The target is eukaryotic translation initiation factor 5A from Branchiostoma floridae: MADALYLILTLTLLRSTYGEFESTNEAGAKCTYPMQASRLRQNDHVMLKGRPCKIVEIGSVAEEKHGHSKVTIVGVDIFTGQKYEEVVPSTHICDAPHVSRKVYPVMGVSDGVLETMDDEGRLRRDWKLPEGDLGKEIQTRVDRGDVNFLVTALSACGEEKVVGTKEYNYY

The starting binder is a nanobody, numbered sequentially like the target: QVQLQESGGGLVQPGGSLRLSCAASGSVSGILNQGWYRQPPGKQREWVATITRNGRAYYADSVKGRFAISRDNAKNTVYLQMNDLKPEDTAVYYCNALMVGASSWGQGTQVTVSS

Predicted structure:
Amino acid sequence: MADALYLILTLTLLRSTYGEFESTNEAGAKCTYPMQASRLRQNDHVMLKGRPCKIVEIGSVAEEKHGHSKVTIVGVDIFTGQKYEEVVPSTHICDAPHVSRKVYPVMGVSDGVLETMDDEGRLRRDWKLPEGDLGKEIQTRVDRGDVNFLVTALSACGEEKVVGTKEYNYY
Amino acid sequence: QVQLQESGGGLVQPGGSLRLSCAASGSVSGILNQGWYRQPPGKQREWVATITRNGRAYYADSVKGRFAISRDNAKNTVYLQMNDLKPEDTAVYYCNALMVGASSWGQGTQVTVSS
């Protein structure tokens, strides 16, 4: 009983320690929150064309025909890598997605399915290996017995994807 | 916080067998993966085998088909069954336990394969 609680607590700490941009906002509302365009900065997240994007370029157009200032936003879809661009008034209320990054210990790969352990100590089999070089790297590591590593999963607006690996810090 | 004790090493002739044991004590519920490494004379430590918390076993190419890793959860003990031993298997064998943010090592047990 106490041993199982210890594992759950240590896995929770792992996600706090090795996770990036830990998010706890799972309210019953929408997957986004309002954000005025003028408050956005590079590396923030914003919905562009209905997609959760990371802002890679943002700028103002100060005197467009003596009207209101505009904000040019260039973002990259955090799941697909597709680039999107929008120009909006600086006072426009954009939707900003809640983005979550969590880490999971690897338990193996079986039939192209990544096996991990969640913070309740349960085996997860919900993800196929990522496509491309990341998936090949993970498969190669597991095939040679190097299973002592973490994966990073990115979540936003109902989508979830393994986006990287992390190493345990021991030494 | 986790202590590991190896046993079962010794001198054996080529083609022989040994079974190594690694008893774990302390905060054992936090162990994710356990494994065996070895250090041949004059060489760096090398990985041998791993058993994950969910029971999957992985092996270095040099030992596949000859070695088998297993775990007895009731005894908190991991075993390495070594069959068809060869002189190149001569090494100090170490067990390892991976925990969140840490790993523990045993002190090692000598295996010598010699005529």

Every structure and outcome here is a model's prediction, and none was measured.

## Round 1

The binder mutations Ser29Gly in CDR1 and Arg56Leu in CDR2 are disfavored by the calculation. In the starting design, which is the first reference, Ser29 touches target Asp3 and Arg56 forms a salt bridge with target Glu115. The variant has no reliable pose. Leucine cannot pair with a carboxylate, which may contribute, although glycine also removes a side chain.

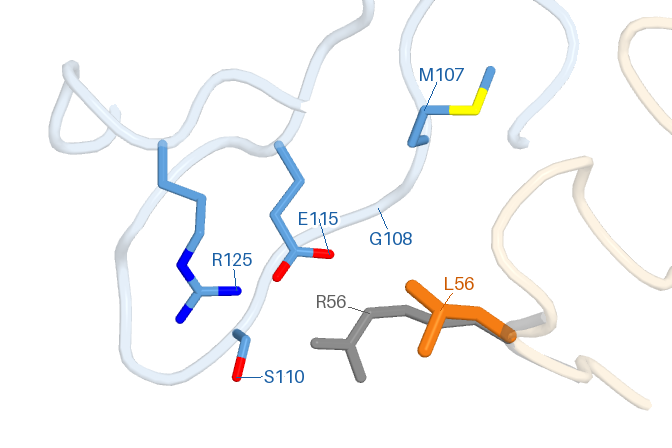
Arg56Leu, laid onto the reference pose near target Ser110 and Glu115, with the old side chain gray, the new one orange and target residues blue. The close-ups each come from a single predicted structure, whose polar contacts are dashed; the text follows the consensus of the predictions, so the two can differ.

## Round 2

With Tyr58Phe in CDR2 and Leu98Val in CDR3, predicted binding is weaker. Tyr58 lies against target Val142, Gly145 and Val147, and Leu98 against target Asn148, Tyr168 and Tyr170. One mutation removes a hydroxyl and the other shortens a hydrophobic side chain. The model cannot place the variant with confidence, and either could be responsible.

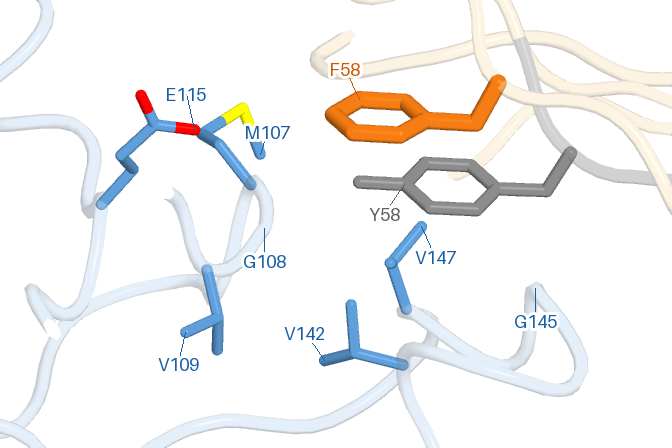
Tyr58Phe with target Met107, Val142, Gly145 and Val147.

## Round 3

Arg53Ala and Tyr58Phe, both in CDR2, give a poorer predicted binder. Arg53 rests against target Leu7 and Met117, which a methyl group is unlikely to reach. No dependable pose emerges to separate that truncation from the loss of the Tyr58 hydroxyl.

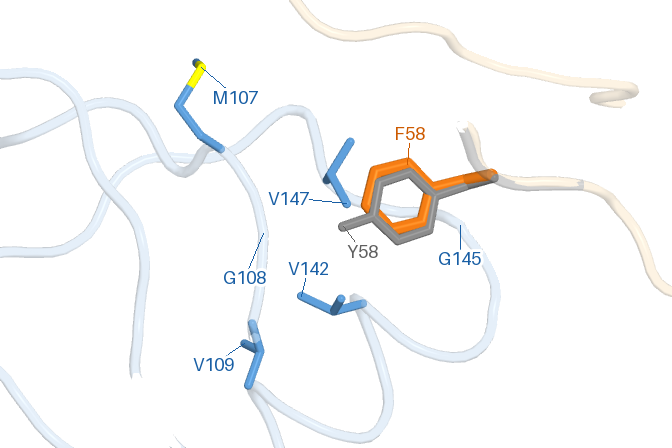
Tyr58Phe, laid onto the reference pose beside target Val142, Gly145 and Val147.

## Round 4

The CDR3 mutations Leu98Asn and Val100Glu make the nanobody less likely to bind, by the model. Leu98 meets target Tyr168 and Tyr170, while Val100 meets target Thr10 and Leu14. The new pose is uncertain, but an amide and a carboxylate probably suit these largely nonpolar neighbors poorly, since polar groups are costly to strip of water.

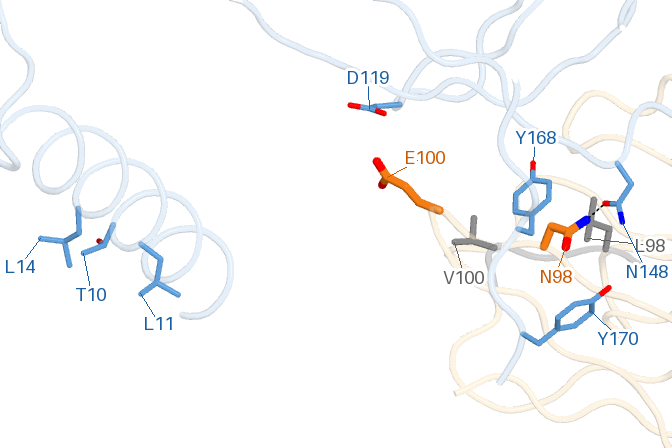
Leu98Asn and Val100Glu with target Thr10, Leu14, Asn148, Tyr168 and Tyr170.

## Round 5

When Tyr58Phe is paired with Ala102Gly in CDR3, the modelled interaction gets weaker. Ala102 only grazes target Asn169 and Tyr170, and the variant lacks a trustworthy pose. Phe58 recurs in disfavored pairs, suggesting a role for the hydroxyl, though glycine could also loosen CDR3.

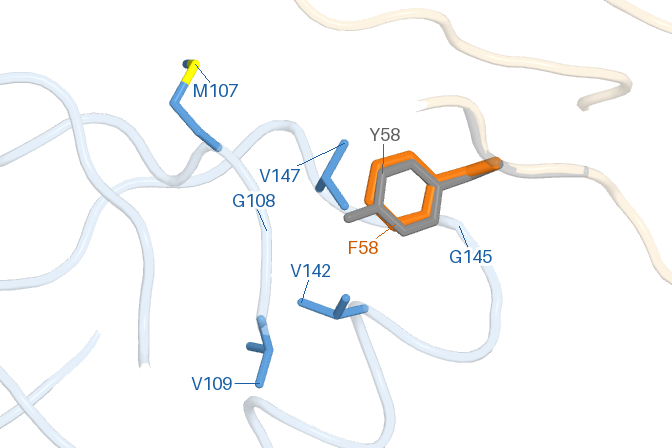
Tyr58Phe, laid onto the reference pose near target Met107, Gly145 and Val147.

## Round 6

Asn54Ile and Arg56Lys in CDR2 are favored by the calculation, and the variant becomes the reference. Ile54 keeps asparagine's contacts with target Met107 and Leu123, but offers these strand residues a hydrocarbon surface in place of an amide. Lys56 preserves the salt bridge to target Glu115 and adds a hydrogen bond to target Ser110. Both changes are plausible contributors.

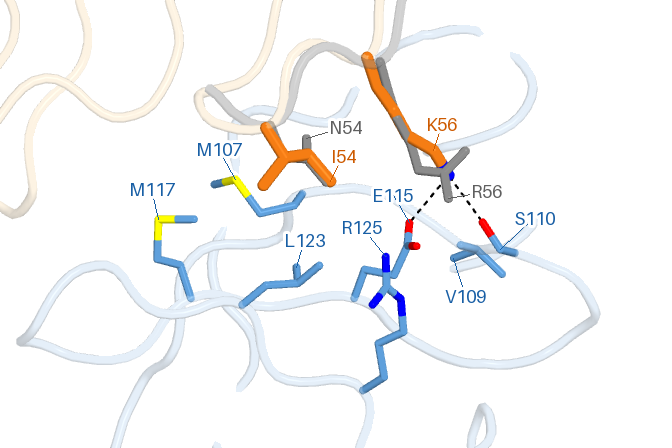
Asn54Ile and Arg56Lys with target Met107, Ser110, Glu115 and Leu123.

## Round 7

Leu98Asn and Ser103Asp in CDR3 weaken predicted binding. Asn98 stays against target Asn148 and hydrogen-bonds to target Tyr170, but loses leucine's contact with target Tyr168. Asp103 touches target Tyr170 as serine does, bringing a charge without a salt bridge. The new hydrogen bond apparently does not repay the lost packing, the added charge or both.

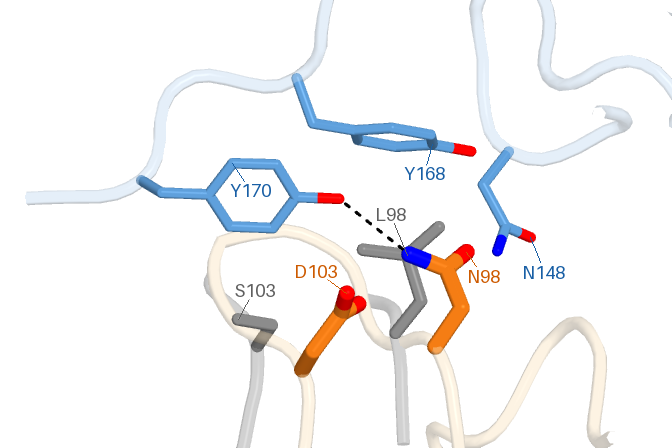
Leu98Asn and Ser103Asp with target Asn148, Tyr168 and Tyr170.

## Round 8

Thr52Ser and Ile54Leu in CDR2 yield a much poorer predicted binder. In the reference both residues touch target Met107, and Ile54 also reaches target Leu123. The variant has no convincing pose. Both mutations remove a β-branch, and leucine is still hydrophobic, so side-chain shape may matter at one or both positions.

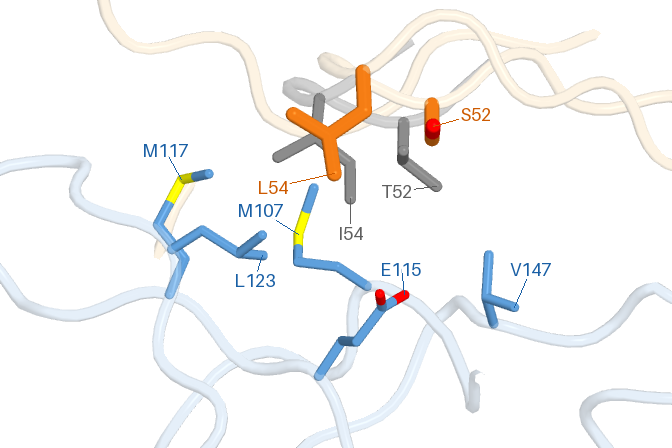
Thr52Ser and Ile54Leu with target Met107, Met117 and Leu123.

## Round 9

With Arg53Glu and Ile54Asp, the modelled interaction gets much weaker. Arg53 lies against target Met117, and Ile54 against target Met107 and Leu123. The model settles on no clear pose, but two carboxylates are probably ill suited to a hydrophobic patch bordered by the target's acidic Glu115.

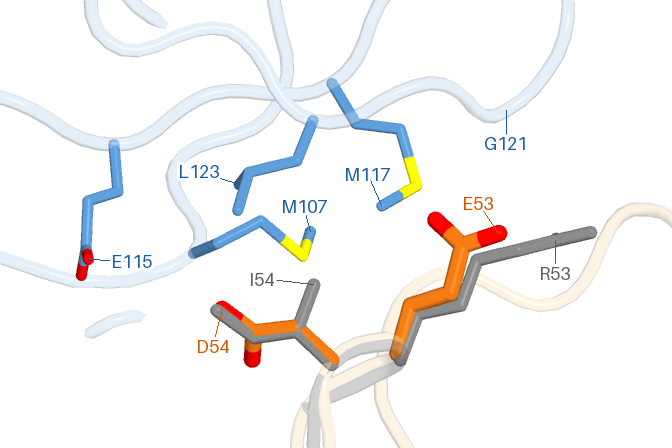
Arg53Glu and Ile54Asp, laid onto the reference pose near target Met107, Glu115, Met117 and Leu123.

## Round 10

Leu32Tyr in CDR1 and Ser103Gln in CDR3 strengthen predicted binding, and both pass into the reference. Where leucine touches only target Tyr168, Tyr32 also covers target Pro105, Met107 and Met117 and hydrogen-bonds to the backbone of target Asp118. Position 103 moves from target Tyr170 to Asn169.

Elsewhere, binder Asn33 and Thr50 gain hydrogen bonds to the target's Val147 backbone and Asn148, respectively, while contacts with the helix residues Val142 and Arg144 of the target disappear. The gain may come from this broader adjustment as much as from either side chain.

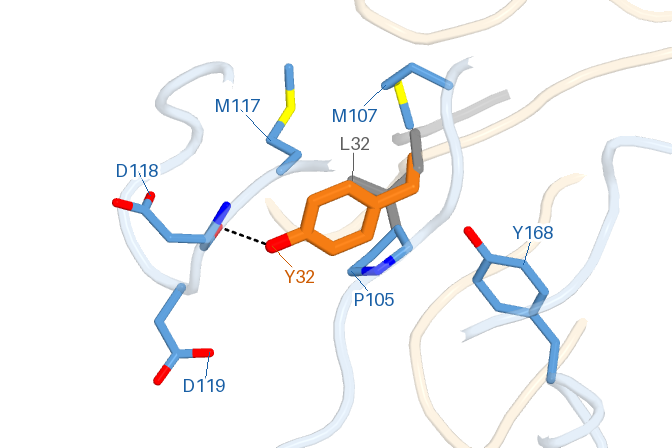
Leu32Tyr with target Pro105, Met107, Met117, Asp118 and Tyr168.

## Round 11

The reversions Tyr32Leu and Ile54Asn are strongly disfavored by the calculation. They give up the broad contact of Tyr32 and return an amide to target Met107 and Leu123, leaving no reliable pose. Lys56 and Gln103 remain, so these two alone evidently cannot sustain the predicted gains.

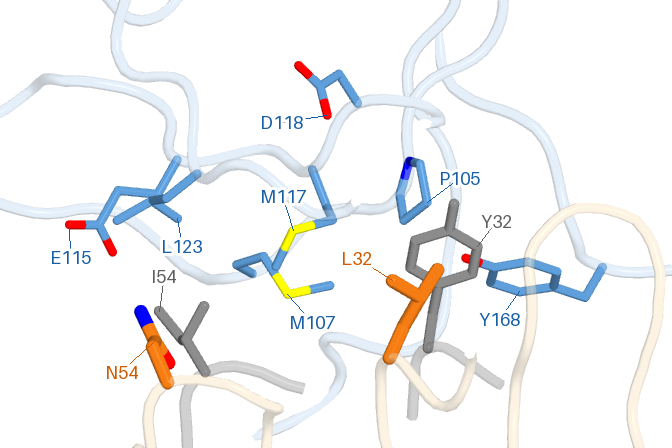
Tyr32Leu and Ile54Asn with target Pro105, Met107, Met117 and Leu123.

## Round 12

Thr50His in CDR2 and Val100Phe in CDR3 leave the nanobody far less likely to bind, by the model. His50 trades threonine's hydrogen bond with target Asn148 for one to the target's Met107 backbone. Phe100 keeps target Pro105 and Leu150 but loses Tyr170.

The pose shifts. Despite new hydrogen bonds from binder Tyr32 and Tyr58, Asn33 loses its bonds to target Val147 and Asn148, and Ile54 leaves target Met107. One or both rings may be too bulky for the earlier arrangement.

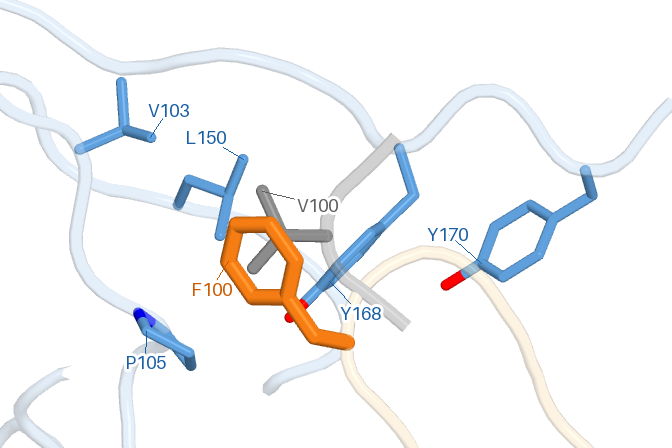
Val100Phe with target Pro105, Leu150, Tyr168 and Tyr170.

## Round 13

Predicted binding is weaker with Tyr58Phe and the CDR3 mutation Gly101Val. Phe58 still lies against target Gly145 and Val147, but cannot make the hydrogen bond that Tyr58 now forms with the target's Met107 backbone. Val101 makes no stable contact, and the backbone bonds from binder positions 101 and 102 to target Tyr168 vanish, perhaps because valine restricts the loop. New bonds from binder Tyr37 and Gln103 do not appear to compensate.

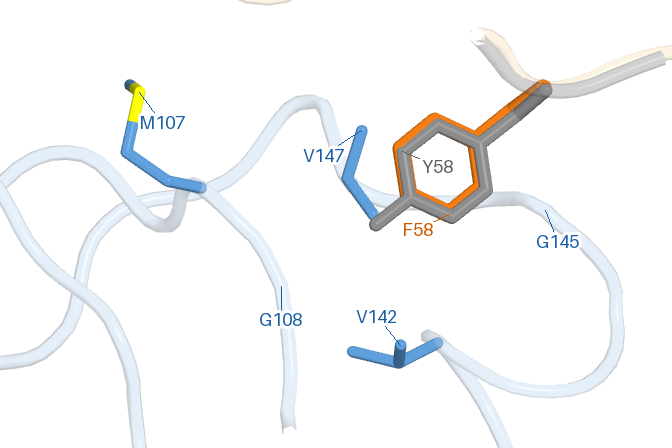
Tyr58Phe with target Met107, Gly145 and Val147.

## Round 14

Tyr32Met and the CDR3 mutation Met99Trp leave predicted binding essentially unchanged, and neither is kept. Met32 covers the same target residues as tyrosine, without the hydrogen bond to target Asp118, which suggests that bond is dispensable. Trp99, like methionine, only brushes target Tyr168, so its extra bulk finds little use.

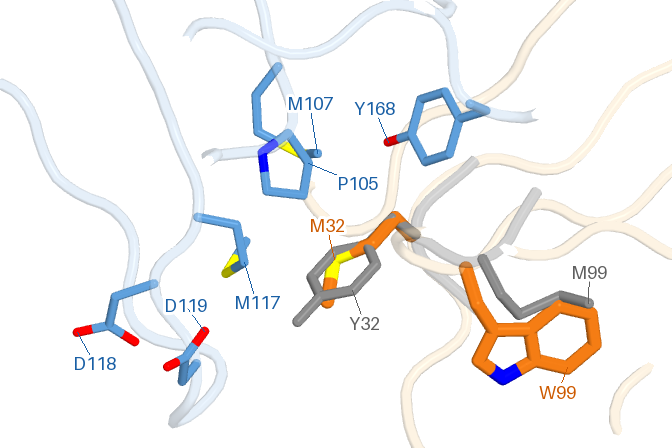
Tyr32Met and Met99Trp with target Pro105, Met107, Met117 and Tyr168.

## Round 15

Tyr32Ala and Arg53Lys give a better predicted binder, which becomes the reference. Ala32 retains target Pro105 and Met117 but gives up Met107, Asp118 and Tyr168. Lys53 exchanges arginine's contact with target Met117 for a hydrogen bond to the target's Gly121 backbone.

Binder Asn33 gains a bond to the target's Val106 backbone, and framework Tyr37 one to target Asn148. The binder's Met99 backbone takes over from positions 101 and 102 in bonding to target Tyr168. A smaller residue 32 may let its neighbors settle, though its effect cannot be separated from that of Lys53.

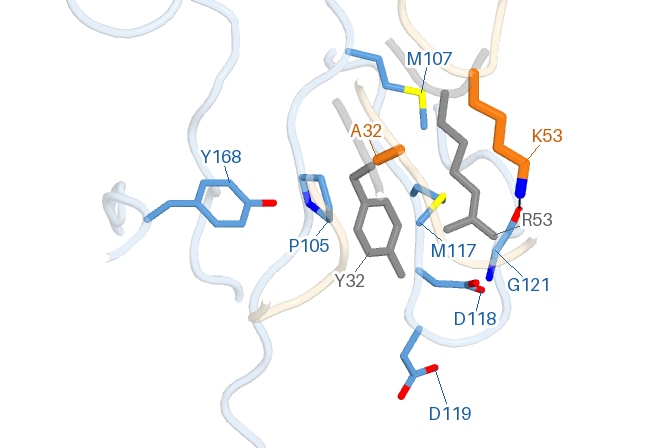
Tyr32Ala and Arg53Lys with target Pro105, Met117, Gly121 and Tyr168.

## Round 16

With Asn33Gln in CDR1 and Gln103Trp in CDR3, the modelled interaction gets weaker. Gln33 keeps the bonds to the target's Val106 and Val147 backbones but loses the one to target Asn148, as does binder Tyr37. Trp103 lies against target Asn169 and Tyr170 without glutamine's bond to the Asn169 backbone. The added packing seems not to replace these hydrogen bonds.

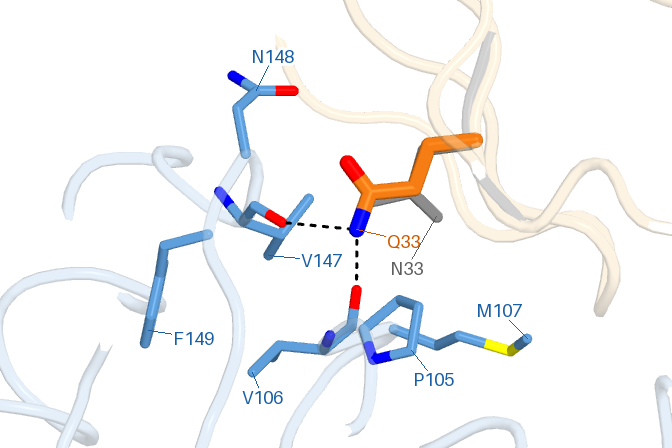
Asn33Gln with target Val106, Val147 and Asn148.

## What the predictions favor

The best design comes from round 15 and differs from the start by Leu32Ala, Arg53Lys, Asn54Ile, Arg56Lys and Ser103Gln: QVQLQESGGGLVQPGGSLRLSCAASGSVSGIANQGWYRQPPGKQREWVATITKIGKAYYADSVKGRFAISRDNAKNTVYLQMNDLKPEDTAVYYCNALMVGAQSWGQGTQVTVSS

It is a far better predicted binder than the start, with a moderately confident interface.

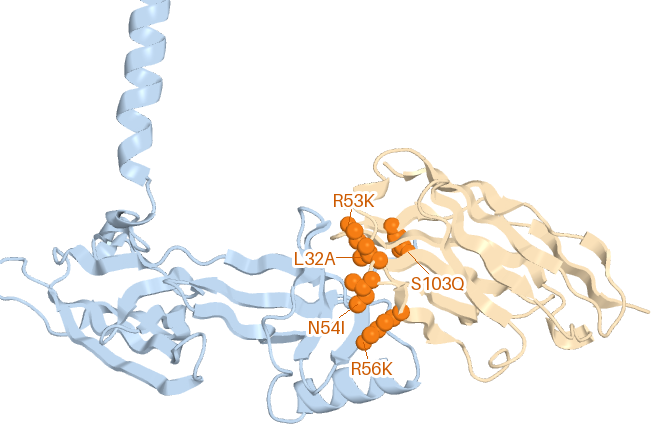
The final complex, with the target pale blue, the binder pale orange and side chains that differ from the start as orange spheres.

Because mutations come in pairs, individual preferences remain inferences. At the target's strands, the predictions favor β-branched Thr52 and Ile54 against Met107, with isoleucine also reaching Leu123. Beside them, binder Lys56 pairs with target Glu115 and Ser110, and binder Lys53 bonds to the target's Gly121 backbone. Binder position 32, facing target Pro105 and Met117, accepts tyrosine or methionine, but the best design has alanine.

Around target Val147 and Asn148, the model favors hydrogen bonds from binder Asn33, Tyr37 and Thr50, with Tyr58 keeping its hydroxyl for the target's Met107 backbone. In CDR3 it favors hydrophobic Leu98 against target Tyr168, compact Val100 against target Pro105, flexible Gly101, and Gln103 bonding to the target's Asn169 backbone.

The changes to avoid, on these predictions, are acidic residues at binder positions 53 and 54, loss of the charge at 56, phenylalanine at 58, polar replacements at 98 and 100, and larger side chains at 33, 50 and 100.